Scientist: The target is a DnaJ domain-containing protein from Desulfobacteraceae: MLKSYLVLGLSLDATDQEIRKKYLQLVKAYSPEKTPETFKEITTAYESIKDQRSRAETELFSALKNMETSETLKSLAAYIKVKRRNPGLQELLNAIN

The starting antibody Fv is: VH: QVQLQESGPGLVKPSETLSLTCTVSGFFVSSSNWHWVRQAPGKGLEWLGVIQNGEDTSYNTPFTSRLTISVDTSKNQFSLKLSSVTAADTAVYYCARDYGDYFDHWGQGTLVTVSS VL: EIVLTQSPDFQSVTPKEKVTITCRASQSVSLLLHWYQQKPDQSPKLLIKHASTLLSGIPSRFSGSGSGTDFTLTINSLEAEDAATYYCQQLIEEPVTFGQGTKLEIK

Here is the predicted structure of the unmutated complex.
Amino acid sequence: MLKSYLVLGLSLDATDQEIRKKYLQLVKAYSPEKTPETFKEITTAYESIKDQRSRAETELFSALKNMETSETLKSLAAYIKVKRRNPGLQELLNAIN
Amino acid sequence: QVQLQESGPGLVKPSETLSLTCTVSGFFVSSSNWHWVRQAPGKGLEWLGVIQNGEDTSYNTPFTSRLTISVDTSKNQFSLKLSSVTAADTAVYYCARDYGDYFDHWGQGTLVTVSS
Amino acid sequence: EIVLTQSPDFQSVTPKEKVTITCRASQSVSLLLHWYQQKPDQSPKLLIKHASTLLSGIPSRFSGSGSGTDFTLTINSLEAEDAATYYCQQLIEEPVTFGQGTKLEIK
Repeated sequence: MLKSYLVLGLSLDATDQEIRKKYLQLVKAYSPEKTPETFKEITTAYESIKDQRSRAETELFSALKNMETSETLKSLAAYIKVKRRNPGLQELLNAIN
Repeated sequence: QVQLQESGPGLVKPSETLSLTCTVSGFFVSSSNWHWVRQAPGKGLEWLGVIQNGEDTSYNTPFTSRLTISVDTSKNQFSLKLSSVTAADTAVYYCARDYGDYFDHWGQGTLVTVSS
Repeated sequence: EIVLTQSPDFQSVTPKEKVTITCRASQSVSLLLHWYQQKPDQSPKLLIKHASTLLSGIPSRFSGSGSGTDFTLTINSLEAEDAATYYCQQLIEEPVTFGQGTKLEIK
């Protein structure tokens, strides 16, 4: 996890948009023909971060779906916004359980 | 299981506004990137625009003056409004989620006919 | 804007034959070229991401290759259920673009 952020040159509090933007910059700069190992490191790192964040958000949504009110969804949207700035959301979700 | 479902009127009169809603389940609409794509009968796929993480929108150039994409976090929905429609806007409209750089989930599509 | 051009536009194919569909990009998309299958009256379905990575549940008769500007989707030993329209797609930069589509029919 920390290694993937280092490979992409990102801070641990990078937003999803910052991560995607950096990924696209890197895959344009490091062609798979000229630098195949670096390209693979970049794509693997991006997929790892993306998968972890998506899994954490899916788990949170599932855990709270039985409280489907407008206030519950509004509170979760605000919480997810904080999570996009903090890569430790999975750790927080584990602590809630 | 992330699921997307389009809803809205199937008929719209010329010059009026086409309005569609995509209901998202299994994931927060305030996260990820949510796209609208359309397909005229017998034609290919045309990207309309995206709302990123519930906040930032980007529209395909031909639609920048007519298209609005918005989100309603309380209903876990995102929406499309396309103003001043003509018969050329008759199409099946899809909502889709991108997973970084490809579309991993699509709605079932809804046909909108602009009747003159 | 990155234009994706597919070839052929249409192909009528006998079952069990090998089918090759090409996608050419107007500028490099690296490996970020994706293939979708769309059956009549259905939504598109992702088959292959990143030029050659087959999605889980997709039959092994499908394969993809290429990088940069030239990409190929191959169906080894076509089956009847493969009759569909196939699209390539890029999202390396906006606007998102698709190829014009390749329609395969069973002869």

How does it sit?

Colleague: Across a mostly helical surface. Heavy CDR-H1 lies against target L60 and F61, CDR-H3 reaches R20 and K50, and light CDR-L1 covers P32 and F39. Numbering is sequential along each chain, and residues not marked heavy or light are the target's. All structures and effects on binding are computed, not measured.

Scientist: The first step is heavy D101G with heavy Y102I. Tighter or looser?

Colleague: The aspartate hydrogen-bonds to Y23, and the tyrosine grazes E47 and K50. The prediction is far looser, with no reliable pose. Adding glycine while removing a ring may unsettle CDR-H3.

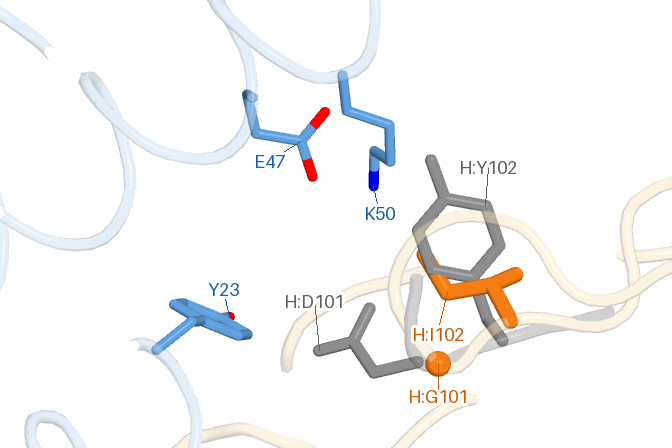
Heavy D101G and Y102I overlaid on the earlier pose near target Y23, E47 and K50, with old side chains gray, new ones orange and the target blue. The close-ups each come from a single predicted structure, whose polar contacts are dashed; the text goes by what most predictions agree on, which may be fewer bonds.

Scientist: Does binding rise after heavy N53Y and light I92F?

Colleague: The asparagine rests on Q17 and R84, the isoleucine on K28. Predicted binding stays flat. The tyrosine meets D16, Q17 and R20, and the phenylalanine adds a backbone hydrogen bond to K28, but the pose shifts, and lost CDR-H1 packing may offset that.

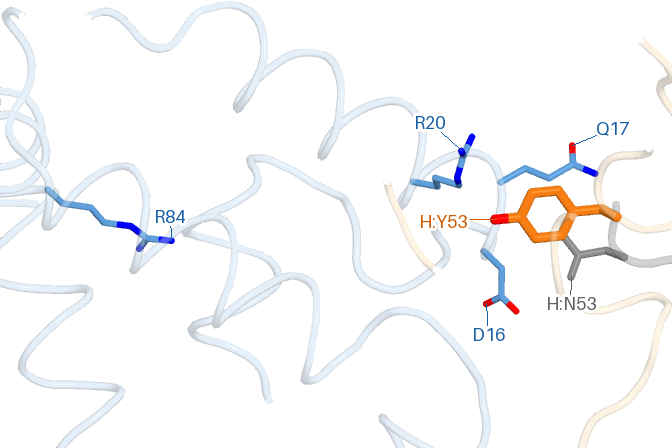
Heavy N53Y with target D16, Q17, R20 and R84.

Scientist: Say we introduce heavy S30K and heavy D98M. Gain, loss or no real change?

Colleague: The serine contacts A77 and R84, and the aspartate salt-bridges R20. A large predicted loss, with no trustworthy pose. Both edits make the binder more positive near target arginines, a plausible cause.

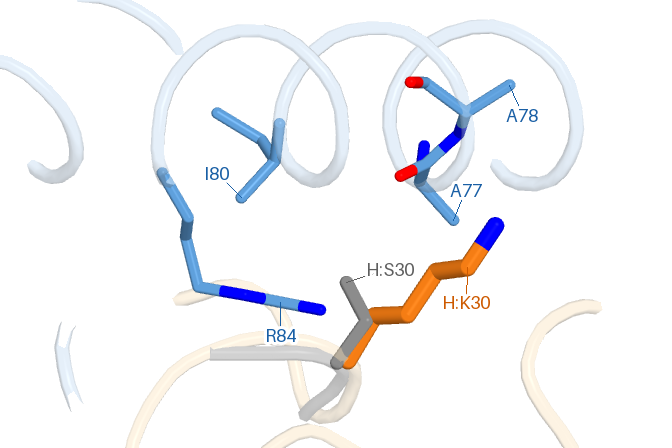
Heavy S30K overlaid on the earlier pose near target A77 and R84.

Scientist: Would heavy N53G with light L31M be an upgrade?

Colleague: The asparagine touches Q17 and R84, the leucine P32 and F39. More of a wash, as modelled. Methionine keeps both nonpolar contacts and glycine only brushes Q17, suggesting the asparagine contributes little.

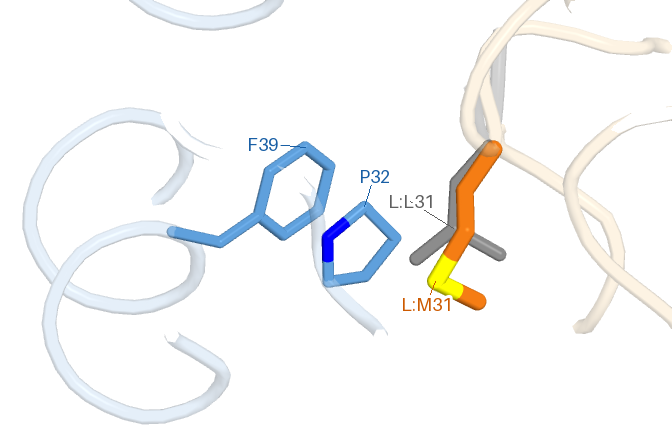
Light L31M with target P32 and F39.

Scientist: Do heavy Y99F and light L91Y compromise binding?

Colleague: The heavy tyrosine hydrogen-bonds to K50 and D51 and touches S54, while the leucine skims R20 and L24. No, they are a predicted improvement, and this becomes the reference for later edits. Phenylalanine lies against K50, D51 and S54, so the hydroxyl seems dispensable. Light Y91 meets R20 with packing and a backbone hydrogen bond, as heavy D98 loses its salt bridge there. Either edit could be responsible.

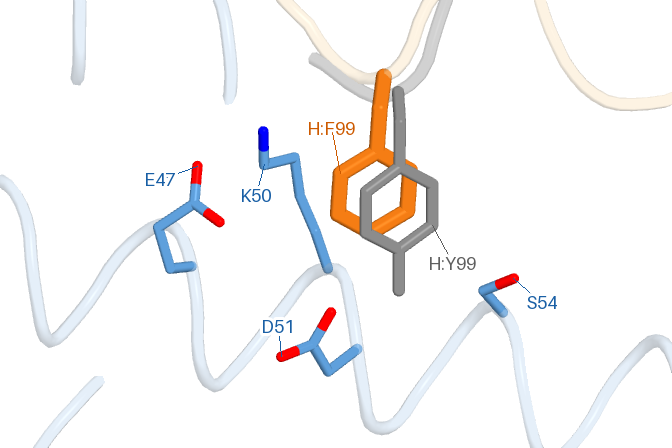
Heavy Y99F with target K50, D51 and S54.

Scientist: Tighter or looser after heavy F99N and heavy G100F?

Colleague: The ring covers K50, D51 and S54, and the glycine backbone bonds to R20. Much looser in the prediction, without a dependable pose. The loop may miss its ring, lack room for one next door, or both.

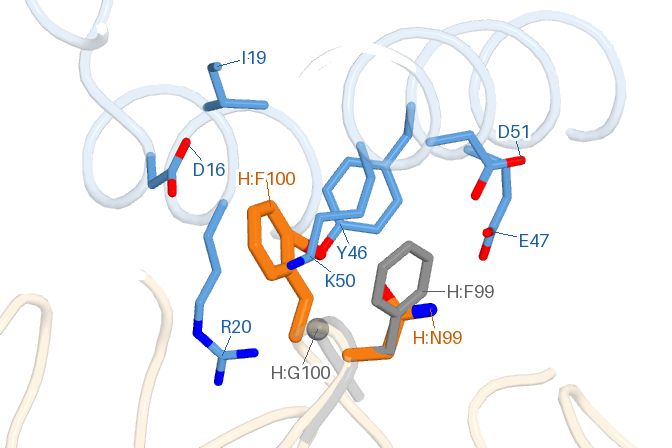
Heavy F99N and G100F with target R20, Y46, K50 and D51.

Scientist: Does binding rise with heavy F27Y and heavy F99H?

Colleague: The first ring rests on S54, E57 and T58, the second on K50, D51 and S54. No, computed binding falls sharply, and the placement is uncertain. One or both sites may prefer a less polar ring.

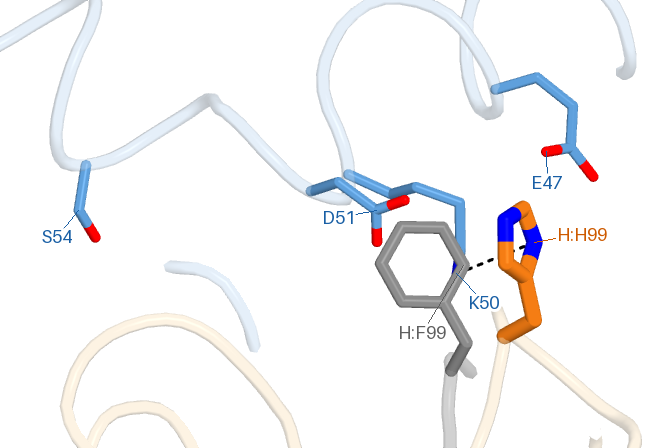
Heavy F99H with target K50, D51 and S54.

Scientist: Say we make light S30R and light K49N. Gain or loss?

Colleague: The serine grazes V27, P32 and F39, and the framework lysine salt-bridges E47. A large modelled loss, with no settled pose. Asparagine cannot replace that charge pair, and arginine probably suits the nonpolar patch poorly.

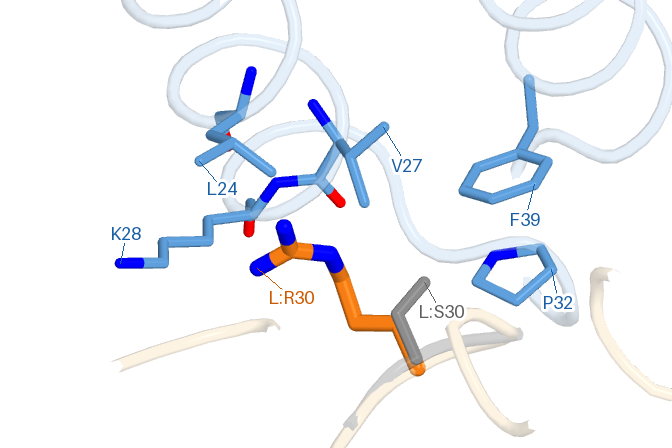
Light S30R overlaid on the earlier pose near target V27, P32 and F39.

Scientist: Suppose we swap in heavy F28D and light S30V. An upgrade?

Colleague: The phenylalanine sits on L60 and F61, and the serine skims V27, P32 and F39. No, a steep predicted downgrade, leaving the pose unclear. I suspect the carboxylate facing hydrophobic residues, though valine's effect isn't separated out.

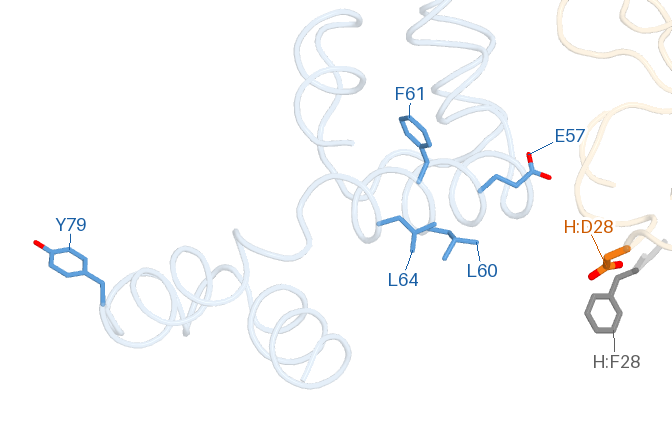
Heavy F28D with target L60, F61 and L64.

Scientist: Do heavy F27H and light I92V compromise binding relative to the reference?

Colleague: The ring contacts S54, E57 and T58, the isoleucine K28. Yes, they are expected to. Histidine keeps E57 and hydrogen-bonds to T58 but loses S54, while valine hardly reaches K28. The new bond apparently doesn't repay the lost packing.

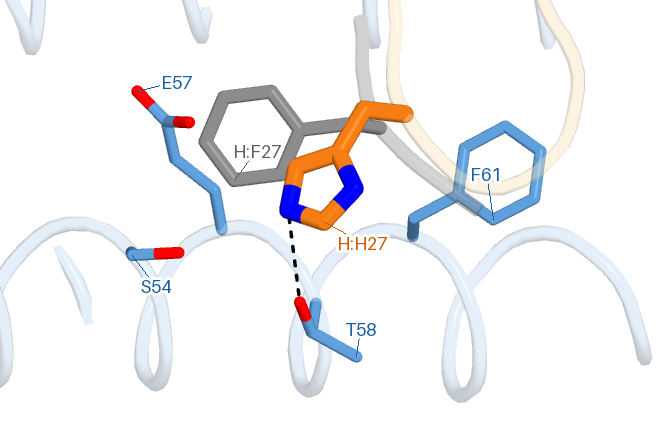
Heavy F27H with target S54, E57 and T58.

Scientist: Tighter or looser after light S30T and light L31M?

Colleague: The serine only brushes the P32 and F39 patch, where the leucine rests. Tighter, by prediction, and this is the new reference. Both new residues pack there, and the light G68 backbone bonds to E33. Threonine's extra methyl may be what helps, since the methionine appears in an earlier neutral step, but neither is tried alone.

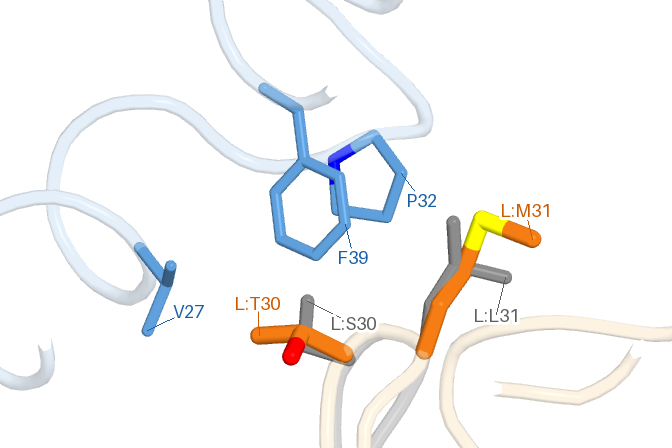
Light S30T and L31M with target V27, P32 and F39.

Scientist: Does binding rise after heavy D56T and light L32I?

Colleague: The aspartate hydrogen-bonds to Q17, and the leucine leans on Y23. No, it is predicted to fall. Threonine has no stable contact and isoleucine only grazes Y23, V27 and F39, so shorter reach or altered branching could be the cost.

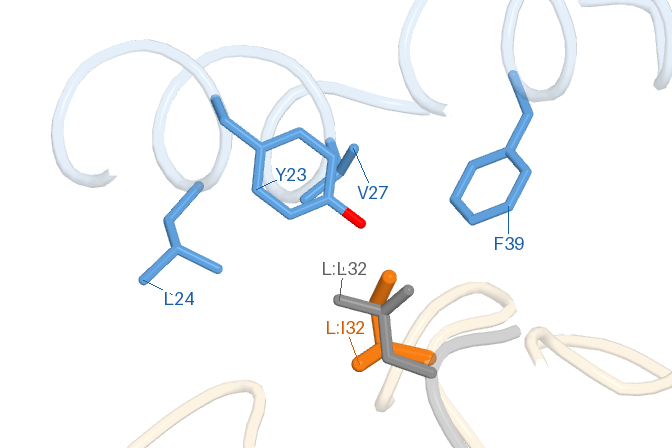
Light L32I with target Y23, V27 and F39.

Scientist: Say we put in heavy Q52D and light T30N. Gain or loss?

Colleague: The glutamine skims Q17, and the threonine sits against P32 and F39. A large computed loss. Aspartate still skims Q17, while asparagine bonds to the V27 backbone and keeps P32 but leaves F39. Nonpolar contact may be worth more there than a hydrogen bond.

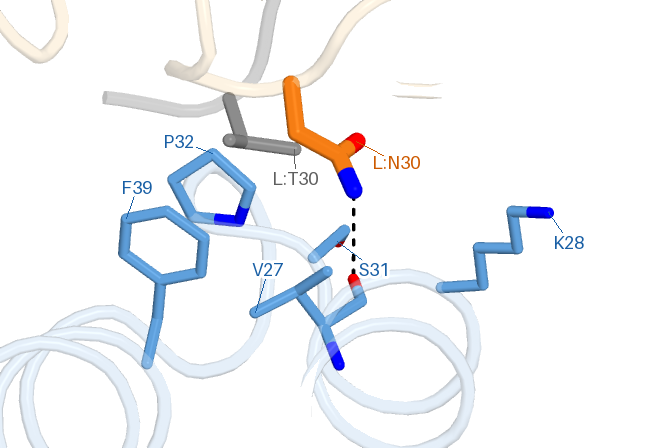
Light T30N with target V27, P32 and F39.

Scientist: Would light S52D with light V96A be an upgrade?

Colleague: Neither old residue touches the target consistently. Yes, a predicted upgrade, which becomes the reference. The new residues make no lasting contact either. Heavy F28 trades L76 and I80 for L64, but the contacts don't explain the gain.

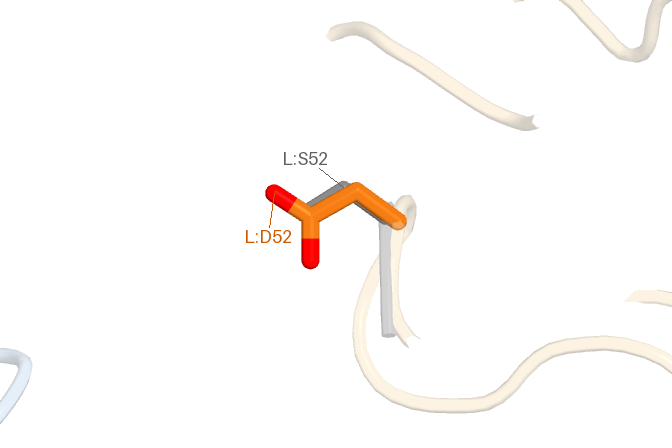
Light S52D, with no target residue close enough to draw.

Scientist: Do heavy F28G and light M31N compromise binding?

Colleague: The phenylalanine covers L60, F61 and L64, the methionine P32 and F39. Yes, severely in the prediction, and no convincing pose emerges. The pair probably strips hydrophobic packing from two separate patches.

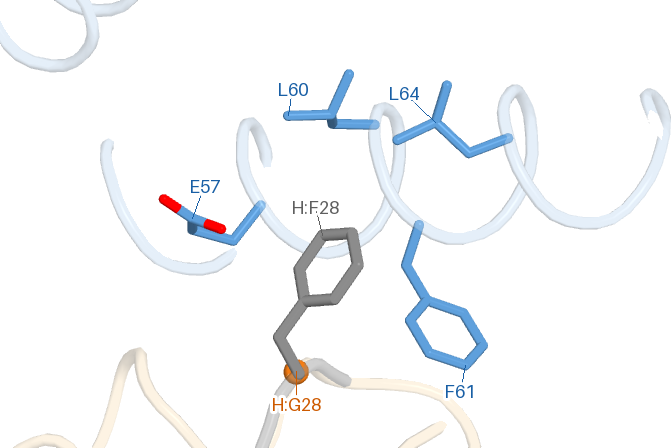
Heavy F28G overlaid on the earlier pose near target L60, F61 and L64.

Scientist: Tighter or looser with heavy N33E and light T30M?

Colleague: The asparagine grazes R20, and the threonine meets P32 and F39. Far looser, as modelled. Glutamate still only grazes R20, while methionine adds V27, K28 and S31. The contacts offer no clear explanation, but touching more residues is evidently not enough.

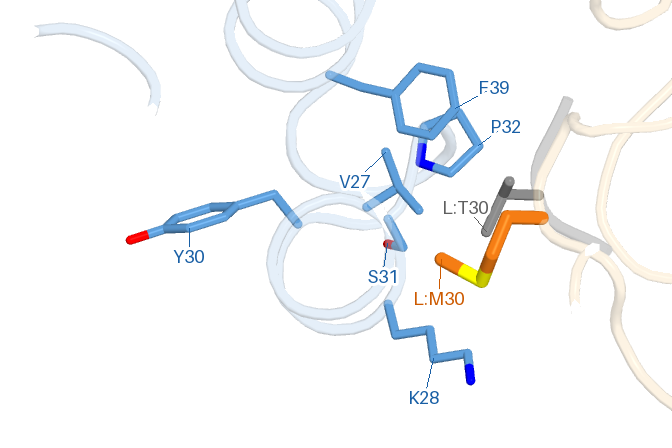
Light T30M with target V27, K28, S31, P32 and F39.

Scientist: Does binding rise after heavy F27Y and heavy F99E?

Colleague: The first ring now touches S54 and E57, the second E47, K50 and D51. No, predicted binding drops steeply, with no reliable placement. E47 and D51 may repel glutamate, but heavy F27Y also appears in an earlier large loss and could share the blame.

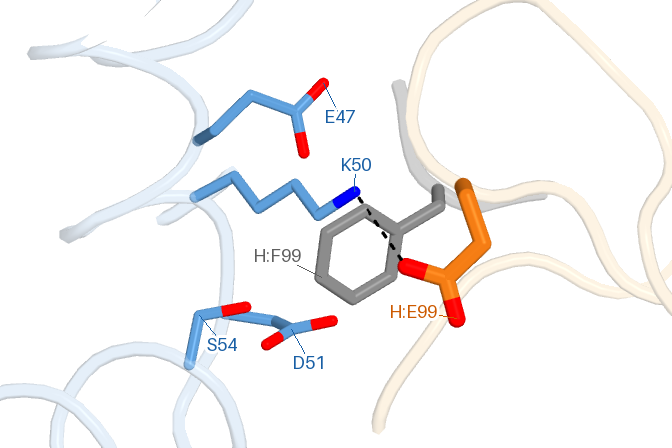
Heavy F99E with target E47, K50 and D51.

Scientist: Say we introduce heavy D101T and light H50N. Gain, loss or no real change?

Colleague: The aspartate sits near the like-charged E47, which the histidine rests against. No real change is predicted. Threonine brushes R20 and L24, and asparagine hydrogen-bonds to E47. Any relief from repulsion may be offset as heavy D56 loses Q17 and heavy F99 loses E47.

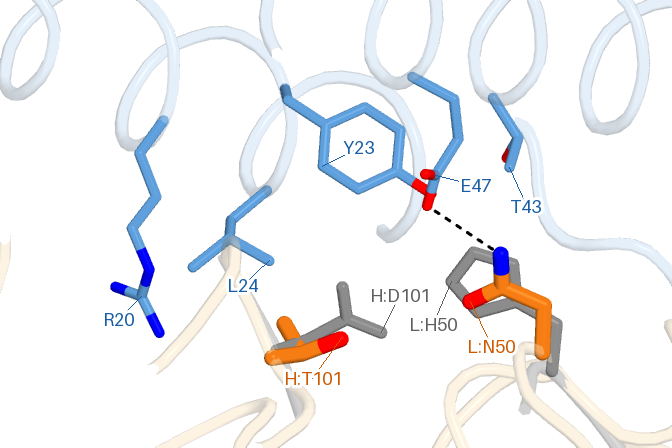
Heavy D101T and light H50N with target R20, L24 and E47.

Scientist: Which design is best overall?

Colleague: The one carrying heavy Y99F and light S30T, L31M, S52D, L91Y and V96A, predicted to bind far better than the start: VH: QVQLQESGPGLVKPSETLSLTCTVSGFFVSSSNWHWVRQAPGKGLEWLGVIQNGEDTSYNTPFTSRLTISVDTSKNQFSLKLSSVTAADTAVYYCARDFGDYFDHWGQGTLVTVSS VL: EIVLTQSPDFQSVTPKEKVTITCRASQSVTMLLHWYQQKPDQSPKLLIKHADTLLSGIPSRFSGSGSGTDFTLTINSLEAEDAATYYCQQYIEEPATFGQGTKLEIK

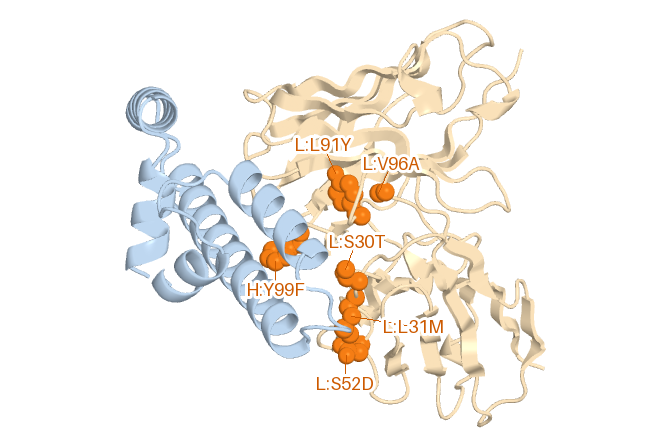
The final complex, with the target pale blue, the binder pale orange and side chains that differ from the start as orange spheres.

Scientist: So what does this target want from a binder?

Colleague: The edits come in pairs, so individual preferences are inferences. The predictions favor phenylalanine at heavy 28 against L60, F61 and L64, at heavy 27 against S54 and E57, and at heavy 99 against E47, K50 and D51. On P32 and F39, they favor compact threonine at light 30 beside methionine or leucine at light 31. Light L32 suits Y23, light Y91 suits R20, and light I92 suits K28.

They also favor keeping the polar links: heavy G100 to R20, heavy Q52 and D56 to Q17, and light K49 and heavy Y102 to E47. They argue against making the three heavy phenylalanines smaller or more polar, placing long or amide side chains at light 30, and adding bulk at heavy 100.